Side-chain requirements for a minibinder against a helical surface of GrpE

A protein surface rich in leucine, isoleucine, methionine and phenylalanine offers few polar groups to orient a partner, so a binder must match its shape while paying to strip water from any polar atoms it buries. The helical site studied here, on protein GrpE from Verrucomicrobiota, posed this problem.

Target sequence: MQRDESQEAVEEPFDPAETDAAAEAAAAAQEADELDTVAALEQDILKWKDLAMRGAADLENFRKRAAREREESVRYANQSLLEELLPILDNFEMGMQAAEQEKGSMVFIGMSMVRKQLDDFLGNCGATVIEAAGKPFDPNLHDAVSQEESSEVEEGTVLRVTRRGYLLRDRLLRPASVVVAKAPESAES

Starting minibinder, 66 residues: SAEQRQQLADITTQMIEFTKAAPALQRGDKEETARILERARADFIANGRPQESIAAIEVFLAGVRS

Predicted structure:
């Protein structure tokens, strides 16, 4: 079994340049020392220290930003595949509903085993079913495909789900298709 | 990851094969149902797929044959 190597880009840290051991062979021709030369070198040192400190901060900000972008890419990596899965899952659930007529049958049990494997996989990916039945209609999560009169629940309550909707974390993969209750009309006498 | 994609592929294949078998099962054509699922089972075994996936097919087949 090979481990998944998800991290690829290795960015070399900026180290002070490796100095070749170039021997400074300048000792014999020493001229008179100049105060202006020392002062200029000291200013250069301070300038390079400031640039190095700013460069380190910039690198750290870049590393933080790259980590956030990588995390987001991982969070949604499966979105397209999950969207293609949904029609297949719809068909499978229709078959499960038919098999459920004989609860306890080995056929239903076998289908239920696959459903559990899928539920576990979806949870690991961050995908969740939109729970709509018995809740108020929410146009951000639900798609009302019809209304039915009901005296048992308040108007605007979801009576049942006709096609399941899904979220991938905070992103909508597909709204739930629902039947929404409406109040019975008052009878005219 | 490649491991997640393989897990999804296994689950999707199981769902497709069970769905393909459903019309024959509804007609009472147990022979066609078993043929579809035995082929899927053999393919999973030949490709070294997890026992968990093979077991689901075997449970379904047991239901067909009872």
């Amino acid at each position: 079994m090979q481990r998944d190597e998800s991290q690829e880009a290795v960015e070399e840290p900026f180290d002070p340049a490796e100095t070749d051991a170039a021997a400074e062979a300048a000792a014999a021709a020493q001229e008179a020392d100049e105060l202006d030369t020392v002062a200029a070198l000291e200013q250069d040192i301070l300038k390079w220290k400031d640039l190095a400190m700013r460069g380190a901060a910039d690198l750290e900000n870049f590393r933080k930003r790259a980590a956030r972008e990588r995390e987001e890419s991982v969070r949604y990596a499966n979105q397209s595949l999950l969207e293609e899965l949904l029609p297949i899952l719809d068909n499978f659930e229709m078959g499960m509903q038919a098999a459920e007529q004989e609860k306890g049958s080995m056929v239903f049990i076998g289908m239920s085993m696959v459903r559990k494997q899928l539920d576990d996989f979806l949870g690991n990916c961050g995908a969740t079913v939109i729970e709509a039945a018995g809740k108020p209609f929410d146009p951000n999560l639900h798609d009302a495909v019809s209304q039915e009169e009901s005296s048992e629940v308040e108007e605007g309550t979801v009576l049942r789900v006709t096609r399941r909707g899904y979220l991938l974390r905070d992103r909508l993969l597909r709204p739930a298709s629902v039947v929404v209750a409406k109040a019975p009309e008052s009878a005219e006498s | 990851s490649a491991e997640q994609r393989q897990q999804l592929a296994d689950i999707t294949t199981q769902m497709i094969e069970f769905t393909k078998a459903a019309p024959a099962l509804q007609r009472g054509d147990k022979e066609e149902t078993a043929r579809i699922l035995e082929r899927a089972r053999a393919d999973f075994i030949a490709n070294g797929r997890p026992q968990e996936s093979i077991a689901a097919i075997e449970v379904f087949l047991a239901g067909v044959r009872s």

Every structure and every effect on binding reported here came from computation, not from experiment. The binder faced the target with its first and third helices. Each variant was made from the working design, meaning the best design up to that point, and was compared with it. All mutations were in the binder.

The predicted effect of Ser1His/Met15Leu on binding was strongly detrimental. Met15, in helix 1, had lain against target Ile88, Leu89, Phe92 and Leu118. Of these, leucine kept only Phe92, while adding Val114. Position 1, in a loop, made no stable contact in either form. The shorter, branched leucine probably lacked methionine's reach, although the two mutations were not separated.

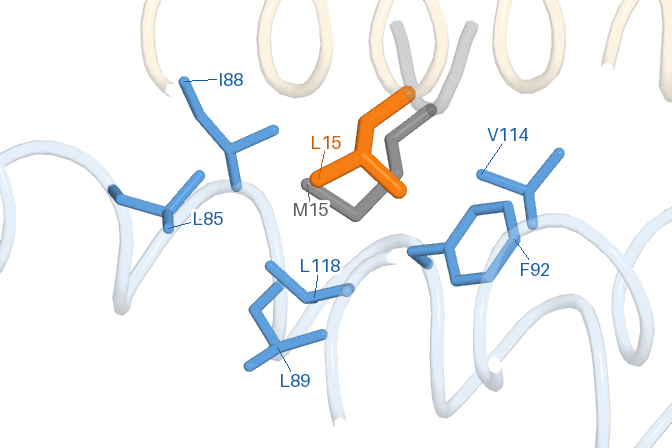
Met15Leu among target Ile88, Leu89, Phe92, Val114 and Leu118, with the old side chain in gray, the new one in orange and target residues in blue. Each close-up shows one of several predicted models, with close polar atoms joined by dashes; the discussion ignores those that don't recur across predictions.

Introduced into the binder, Phe18Leu was a setback for predicted binding. Leucine at this helix 1 position still met target Phe92, Met111 and Val114, and binder Gln14 gained a hydrogen bond to target Gln117. However, binder Met15, Glu52 and Ala56 lost their packing against target Leu89, Gln117 and Met113, respectively. The larger aromatic ring may have helped seat both helices.

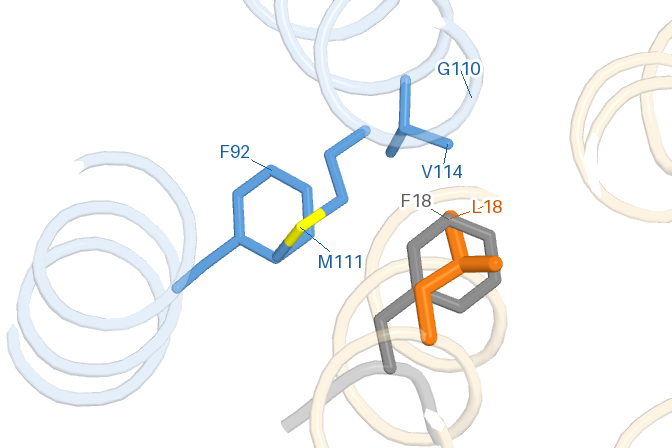
Phe18Leu beside target Phe92, Gly110, Met111 and Val114.

Relative to the working design, Met15Gln/Phe60Leu made the modelled interaction much weaker. The binder could no longer be placed reliably, so its new contacts were unknown. Glutamine brought a polar amide to the hydrophobic patch around target Leu89 and Phe92, while leucine replaced a helix 3 ring that had covered target Val107 and Met111. Either could have contributed.

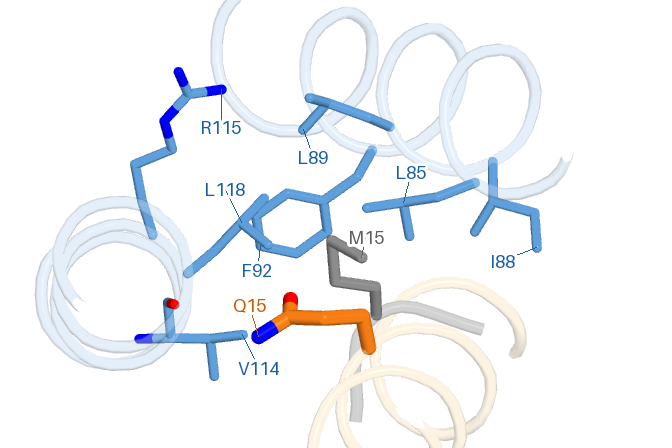
Met15Gln, overlaid on the earlier design's pose, with target Ile88, Leu89, Phe92 and Leu118.

With Gln14Asp, predicted binding deteriorated sharply. Gln14, in helix 1, had rested against target Val114, and the variant yielded no dependable binding geometry. A plausible cause was the cost of holding a short, charged carboxylate next to a nonpolar side chain.

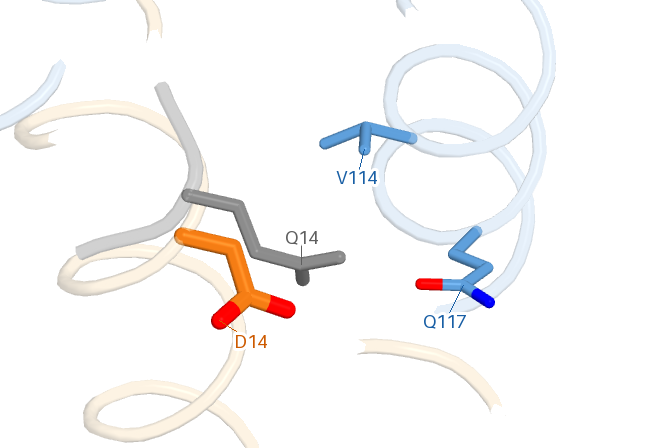
Gln14Asp near target Val114 and Gln117.

The variant with Ile36Val/Val59Ala was a far weaker predicted binder than the working design, and its position on the target was uncertain. Val59, in helix 3, had contacted target Met106, Ile109, Gly110 and Met113, whereas Ile36, in helix 2, had no persistent target contact. Trimming both might have disturbed the interface and the binder's own packing together, but neither mutation could be blamed individually.

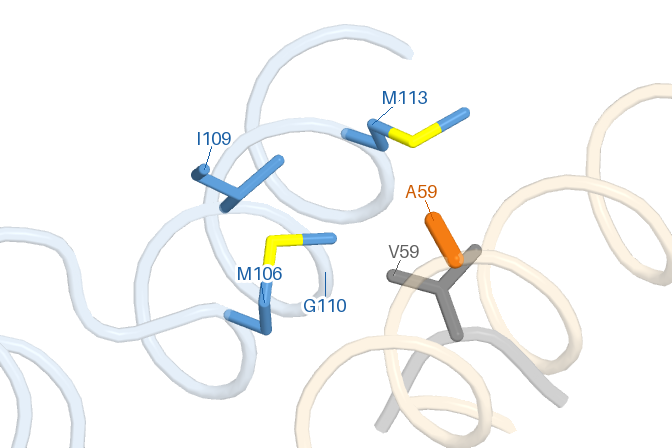
Val59Ala with target Met106, Ile109, Gly110 and Met113.

The computed effect of Ser53Glu/Phe60Leu on binding was severely detrimental, and no credible complex emerged. Both positions lay in helix 3. Ser53 had only grazed target Gln117, while Phe60 had packed against target Val107 and Met111. The added charge and the missing ring were both possible causes.

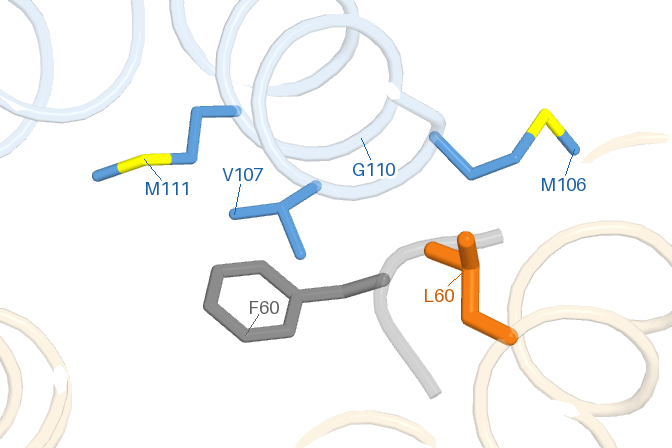
Phe60Leu, overlaid on the earlier design's pose, with target Met106, Val107, Gly110 and Met111.

Introduced into the binder, Gln14Phe/Met15Lys was a major setback for predicted binding and left the bound arrangement unresolved. Lysine placed a charge where methionine had sat among target Ile88, Leu89, Phe92 and Leu118, which was probably costly. The effect of a phenylalanine next to target Val114 could not be read separately.

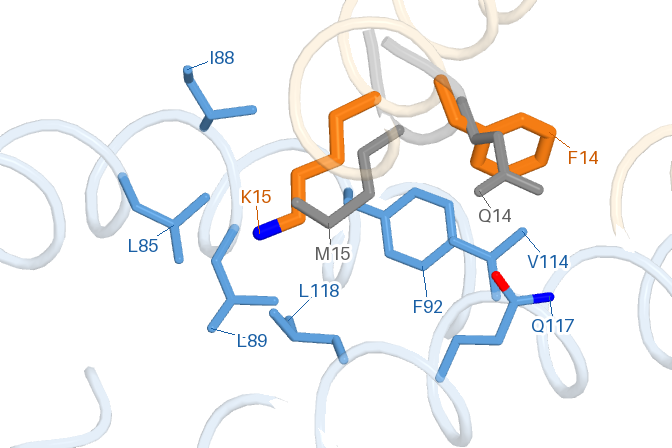
Gln14Phe/Met15Lys, overlaid on the earlier design's pose, with target Ile88, Phe92, Val114, Gln117 and Leu118.

Relative to the working design, Phe18Ser/Val59Ile made the predicted interaction much weaker, with no well-defined complex. A small, polar serine was unlikely to replace the ring that had covered target Phe92, Met111 and Val114. Isoleucine also added bulk at a position facing target Gly110 and Met113, so crowding there could not be excluded.

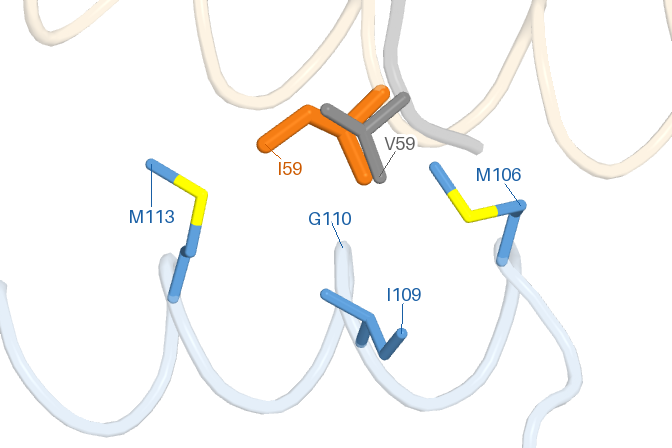
Val59Ile with target Met106, Ile109, Gly110 and Met113.

With Met15Gln alone, predicted binding deteriorated greatly, again without a trustworthy placement. This mutation was therefore damaging even without Phe60Leu. Glutamine resembles methionine in length, so the result suggested that the patch around target Leu89 and Leu118 required nonpolar character as well as reach.

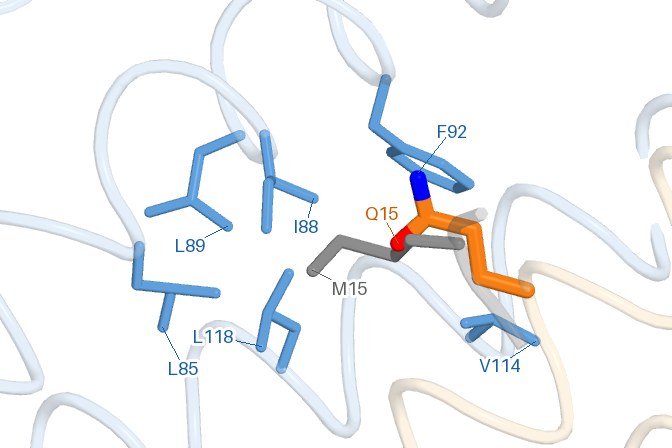
Met15Gln among target Leu85, Ile88, Leu89, Phe92 and Leu118.

The variant with Ala22Phe was a stronger predicted binder than the working design. Ala22, in helix 1, had made no lasting contact, whereas phenylalanine reached target Gly95, Ala98, Ala99 and Met111. Binder Gln14 also gained a hydrogen bond to target Gln117. Glycine and alanine leave open space on a helix surface, and the larger side chain apparently used that space to extend the interface. The mutation was carried forward into the working design.

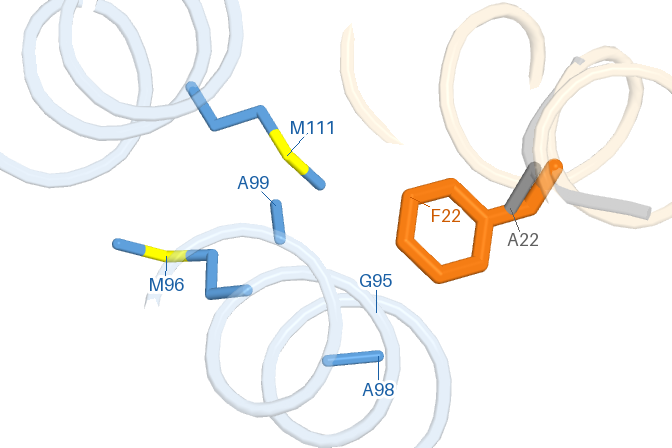
Ala22Phe beside target Gly95, Ala98, Ala99 and Met111.

The predicted effect of Ser53Asn on binding was roughly neutral. Asparagine formed a hydrogen bond to target Gln117, which serine had only brushed, but binder Gln14 lost its own hydrogen bond to that residue. One polar interaction seemed to have been traded for another, and the mutation was not retained.

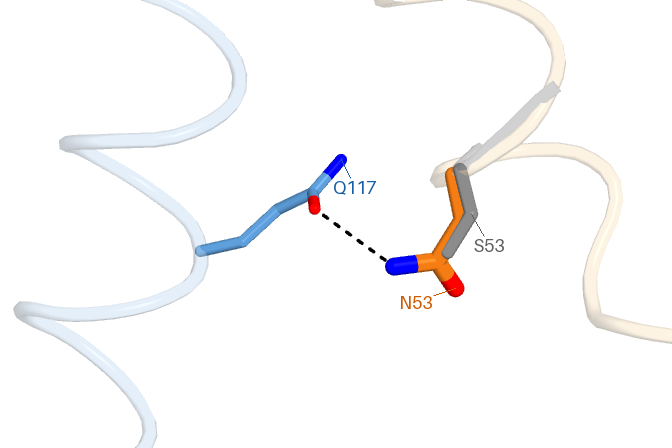
Ser53Asn near target Gln117.

Introduced into the working design, Leu25Pro/Phe60Leu was a severe setback for modelled binding, and the new contacts could not be established. Leu25 and Phe60 had converged on target Val107 from helices 1 and 3. Proline lacks a backbone amide hydrogen and may have distorted helix 1. Every variant containing Phe60Leu had fared badly, which cast suspicion on that mutation without isolating its effect.

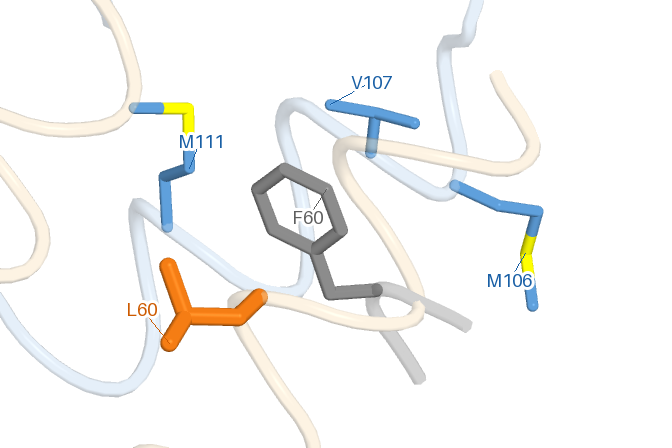
Phe60Leu, overlaid on the earlier design's pose, with target Met106, Val107 and Met111.

Relative to the working design, Glu52Ala made the computed interaction neither clearly stronger nor weaker. At this helix 3 position, alanine gave up glutamate's packing against target Gln117 but preserved the backbone hydrogen bond to it. Binder Gln14 again lost its hydrogen bond. The glutamate side chain therefore appeared to contribute little, and the working design was left unchanged.

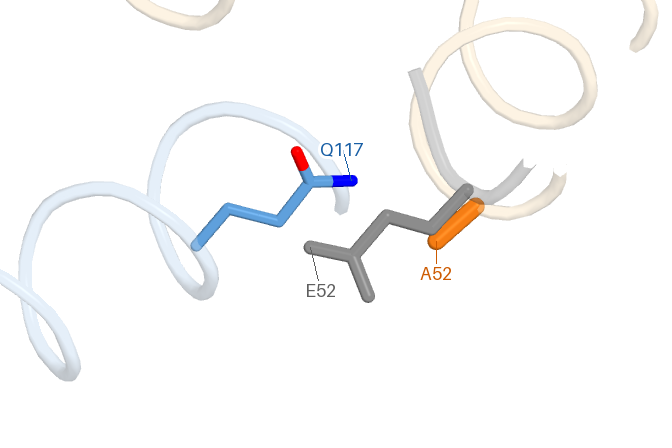
Glu52Ala near target Gln117.

With Gln4Met/Gln14Leu, predicted binding improved. Both helix 1 positions kept their packing partners, target Phe121 for position 4 and target Val114 for position 14, although leucine could not retain the hydrogen bond to target Gln117. No new contact explained the gain. Nonpolar side chains probably suited these partners better than amides, which are costly to remove from water, but the share of each mutation was unknown. Both were carried forward alongside Ala22Phe.

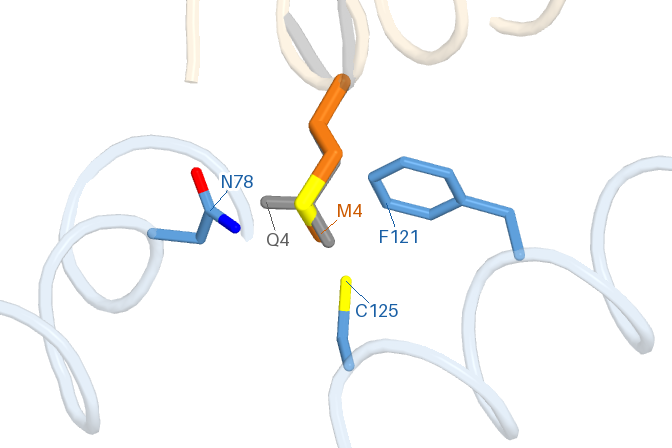
Gln4Met with target Asn78, Phe121 and Cys125.

The variant with Glu52Ala/Ser53Asn was comparable to the working design in predicted binding. Ala52 again kept the backbone hydrogen bond to target Gln117. Binder Ser53 had by now formed its own hydrogen bond to that residue, whereas asparagine made only a glancing contact. The polar contacts here seemed able to rearrange with little consequence, and neither mutation was kept.

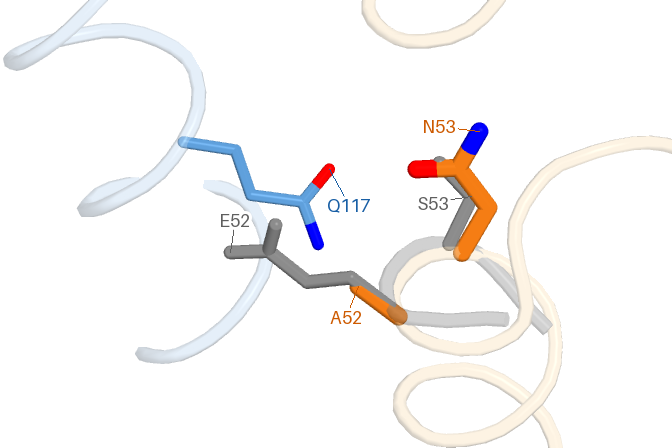
Glu52Ala/Ser53Asn near target Gln117.

The computed effect of Phe22Gln/Val59Ala on binding was approximately neutral. Gln22 kept target Gly95 but lost Ala98 and Ala99, while Ala59 only skimmed the surface around target Met106, Gly110 and Met113. Binder Leu25 also lost its packing against target Val107. These losses did not explain the unchanged outcome. Val59Ala was evidently tolerable here, so the earlier result with Ile36Val/Val59Ala may have depended on the other mutation or on the different background. The variant was not adopted.

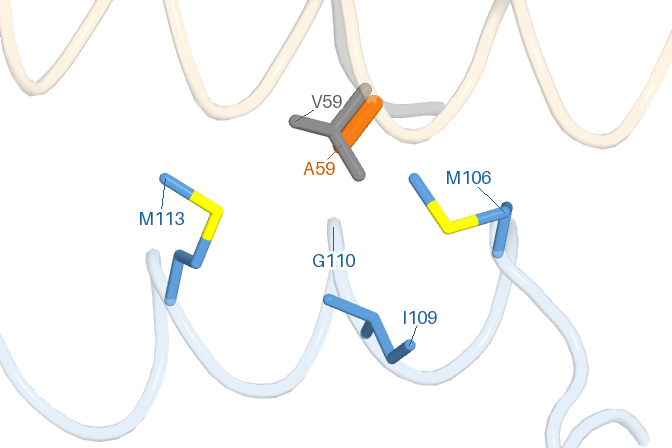
Val59Ala beside target Met106, Ile109, Gly110 and Met113.

Introduced into the working design, Ile16Tyr/Gly63Val was a large setback for predicted binding and left the binder's orientation in doubt. Ile16, in helix 1, had leaned on target Ile88, and Gly63, in helix 3, had lightly touched target Met106 and Val107. Both replacements were larger, and either might have crowded the interface.

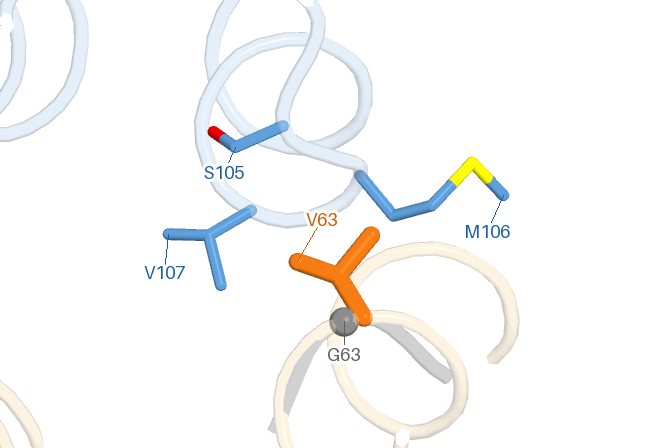
Gly63Val, overlaid on the earlier design's pose, with target Ser105, Met106 and Val107.

Relative to the working design, Ala55Tyr/Gly63Trp made the modelled interaction far weaker, and no reliable structure of the complex was obtained. These small helix 3 residues had made only marginal contact, Ala55 with target Met113 and Gly63 with target Met106 and Val107. Both variants that enlarged position 63 fared poorly, hinting at limited room there, although each carried a second mutation.

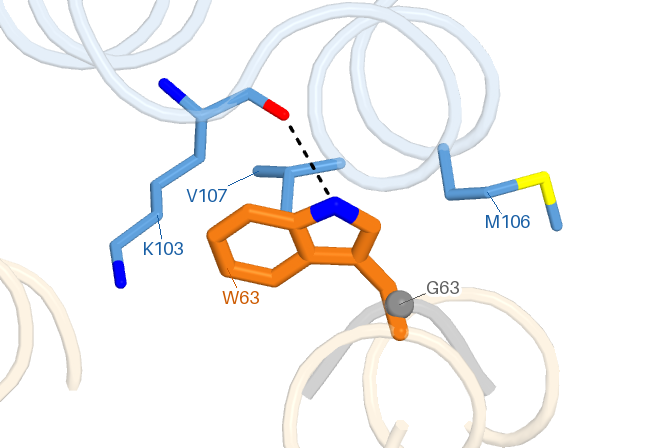
Gly63Trp near target Lys103, Met106 and Val107.

The best design overall carried Gln4Met/Gln14Leu/Ala22Phe. It was predicted to bind far better than the starting design, and its interface was modelled with confidence.

Final design: SAEMRQQLADITTLMIEFTKAFPALQRGDKEETARILERARADFIANGRPQESIAAIEVFLAGVRS

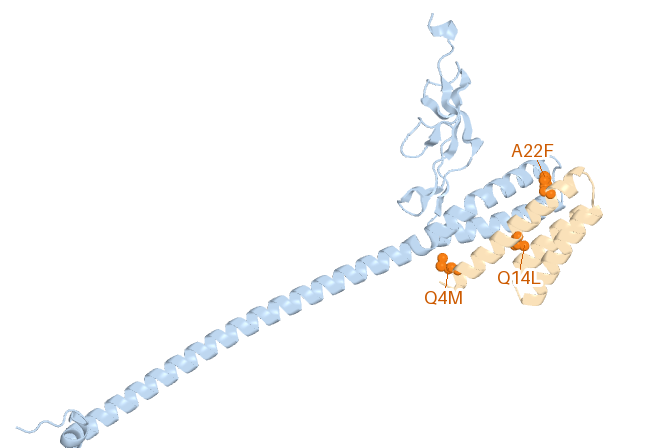
The final complex, with the target in pale blue, the binder in pale orange and the Gln4Met/Gln14Leu/Ala22Phe side chains as orange spheres.

Taken together, the predictions favored a long nonpolar face on binder helix 1. At its center were a flexible methionine at position 15, among target Leu85, Ile88, Leu89, Phe92 and Leu118, and an aromatic ring at position 18, against target Phe92, Met111 and Val114. Binder Leu8, Ile11 and Ile16 supplied further packing. Methionine at position 4 and leucine at position 14 were favored as a pair. Phenylalanine at position 22 was better than alanine over target Gly95, Ala98 and Ala99, although glutamine was tolerated in one combination. On helix 3, Phe60 covered target Val107 and Met111 and appeared worth preserving, while position 59 accepted alanine in one setting and small changes at positions 52 and 53 offered no gain.

The predictions argued against a polar residue at position 15, a smaller one at position 18 and aspartate at position 14. Less certainly, because the evidence came from paired mutations, they also disfavored leucine or lysine at position 15, proline at position 25, leucine at position 60 and added bulk at position 63.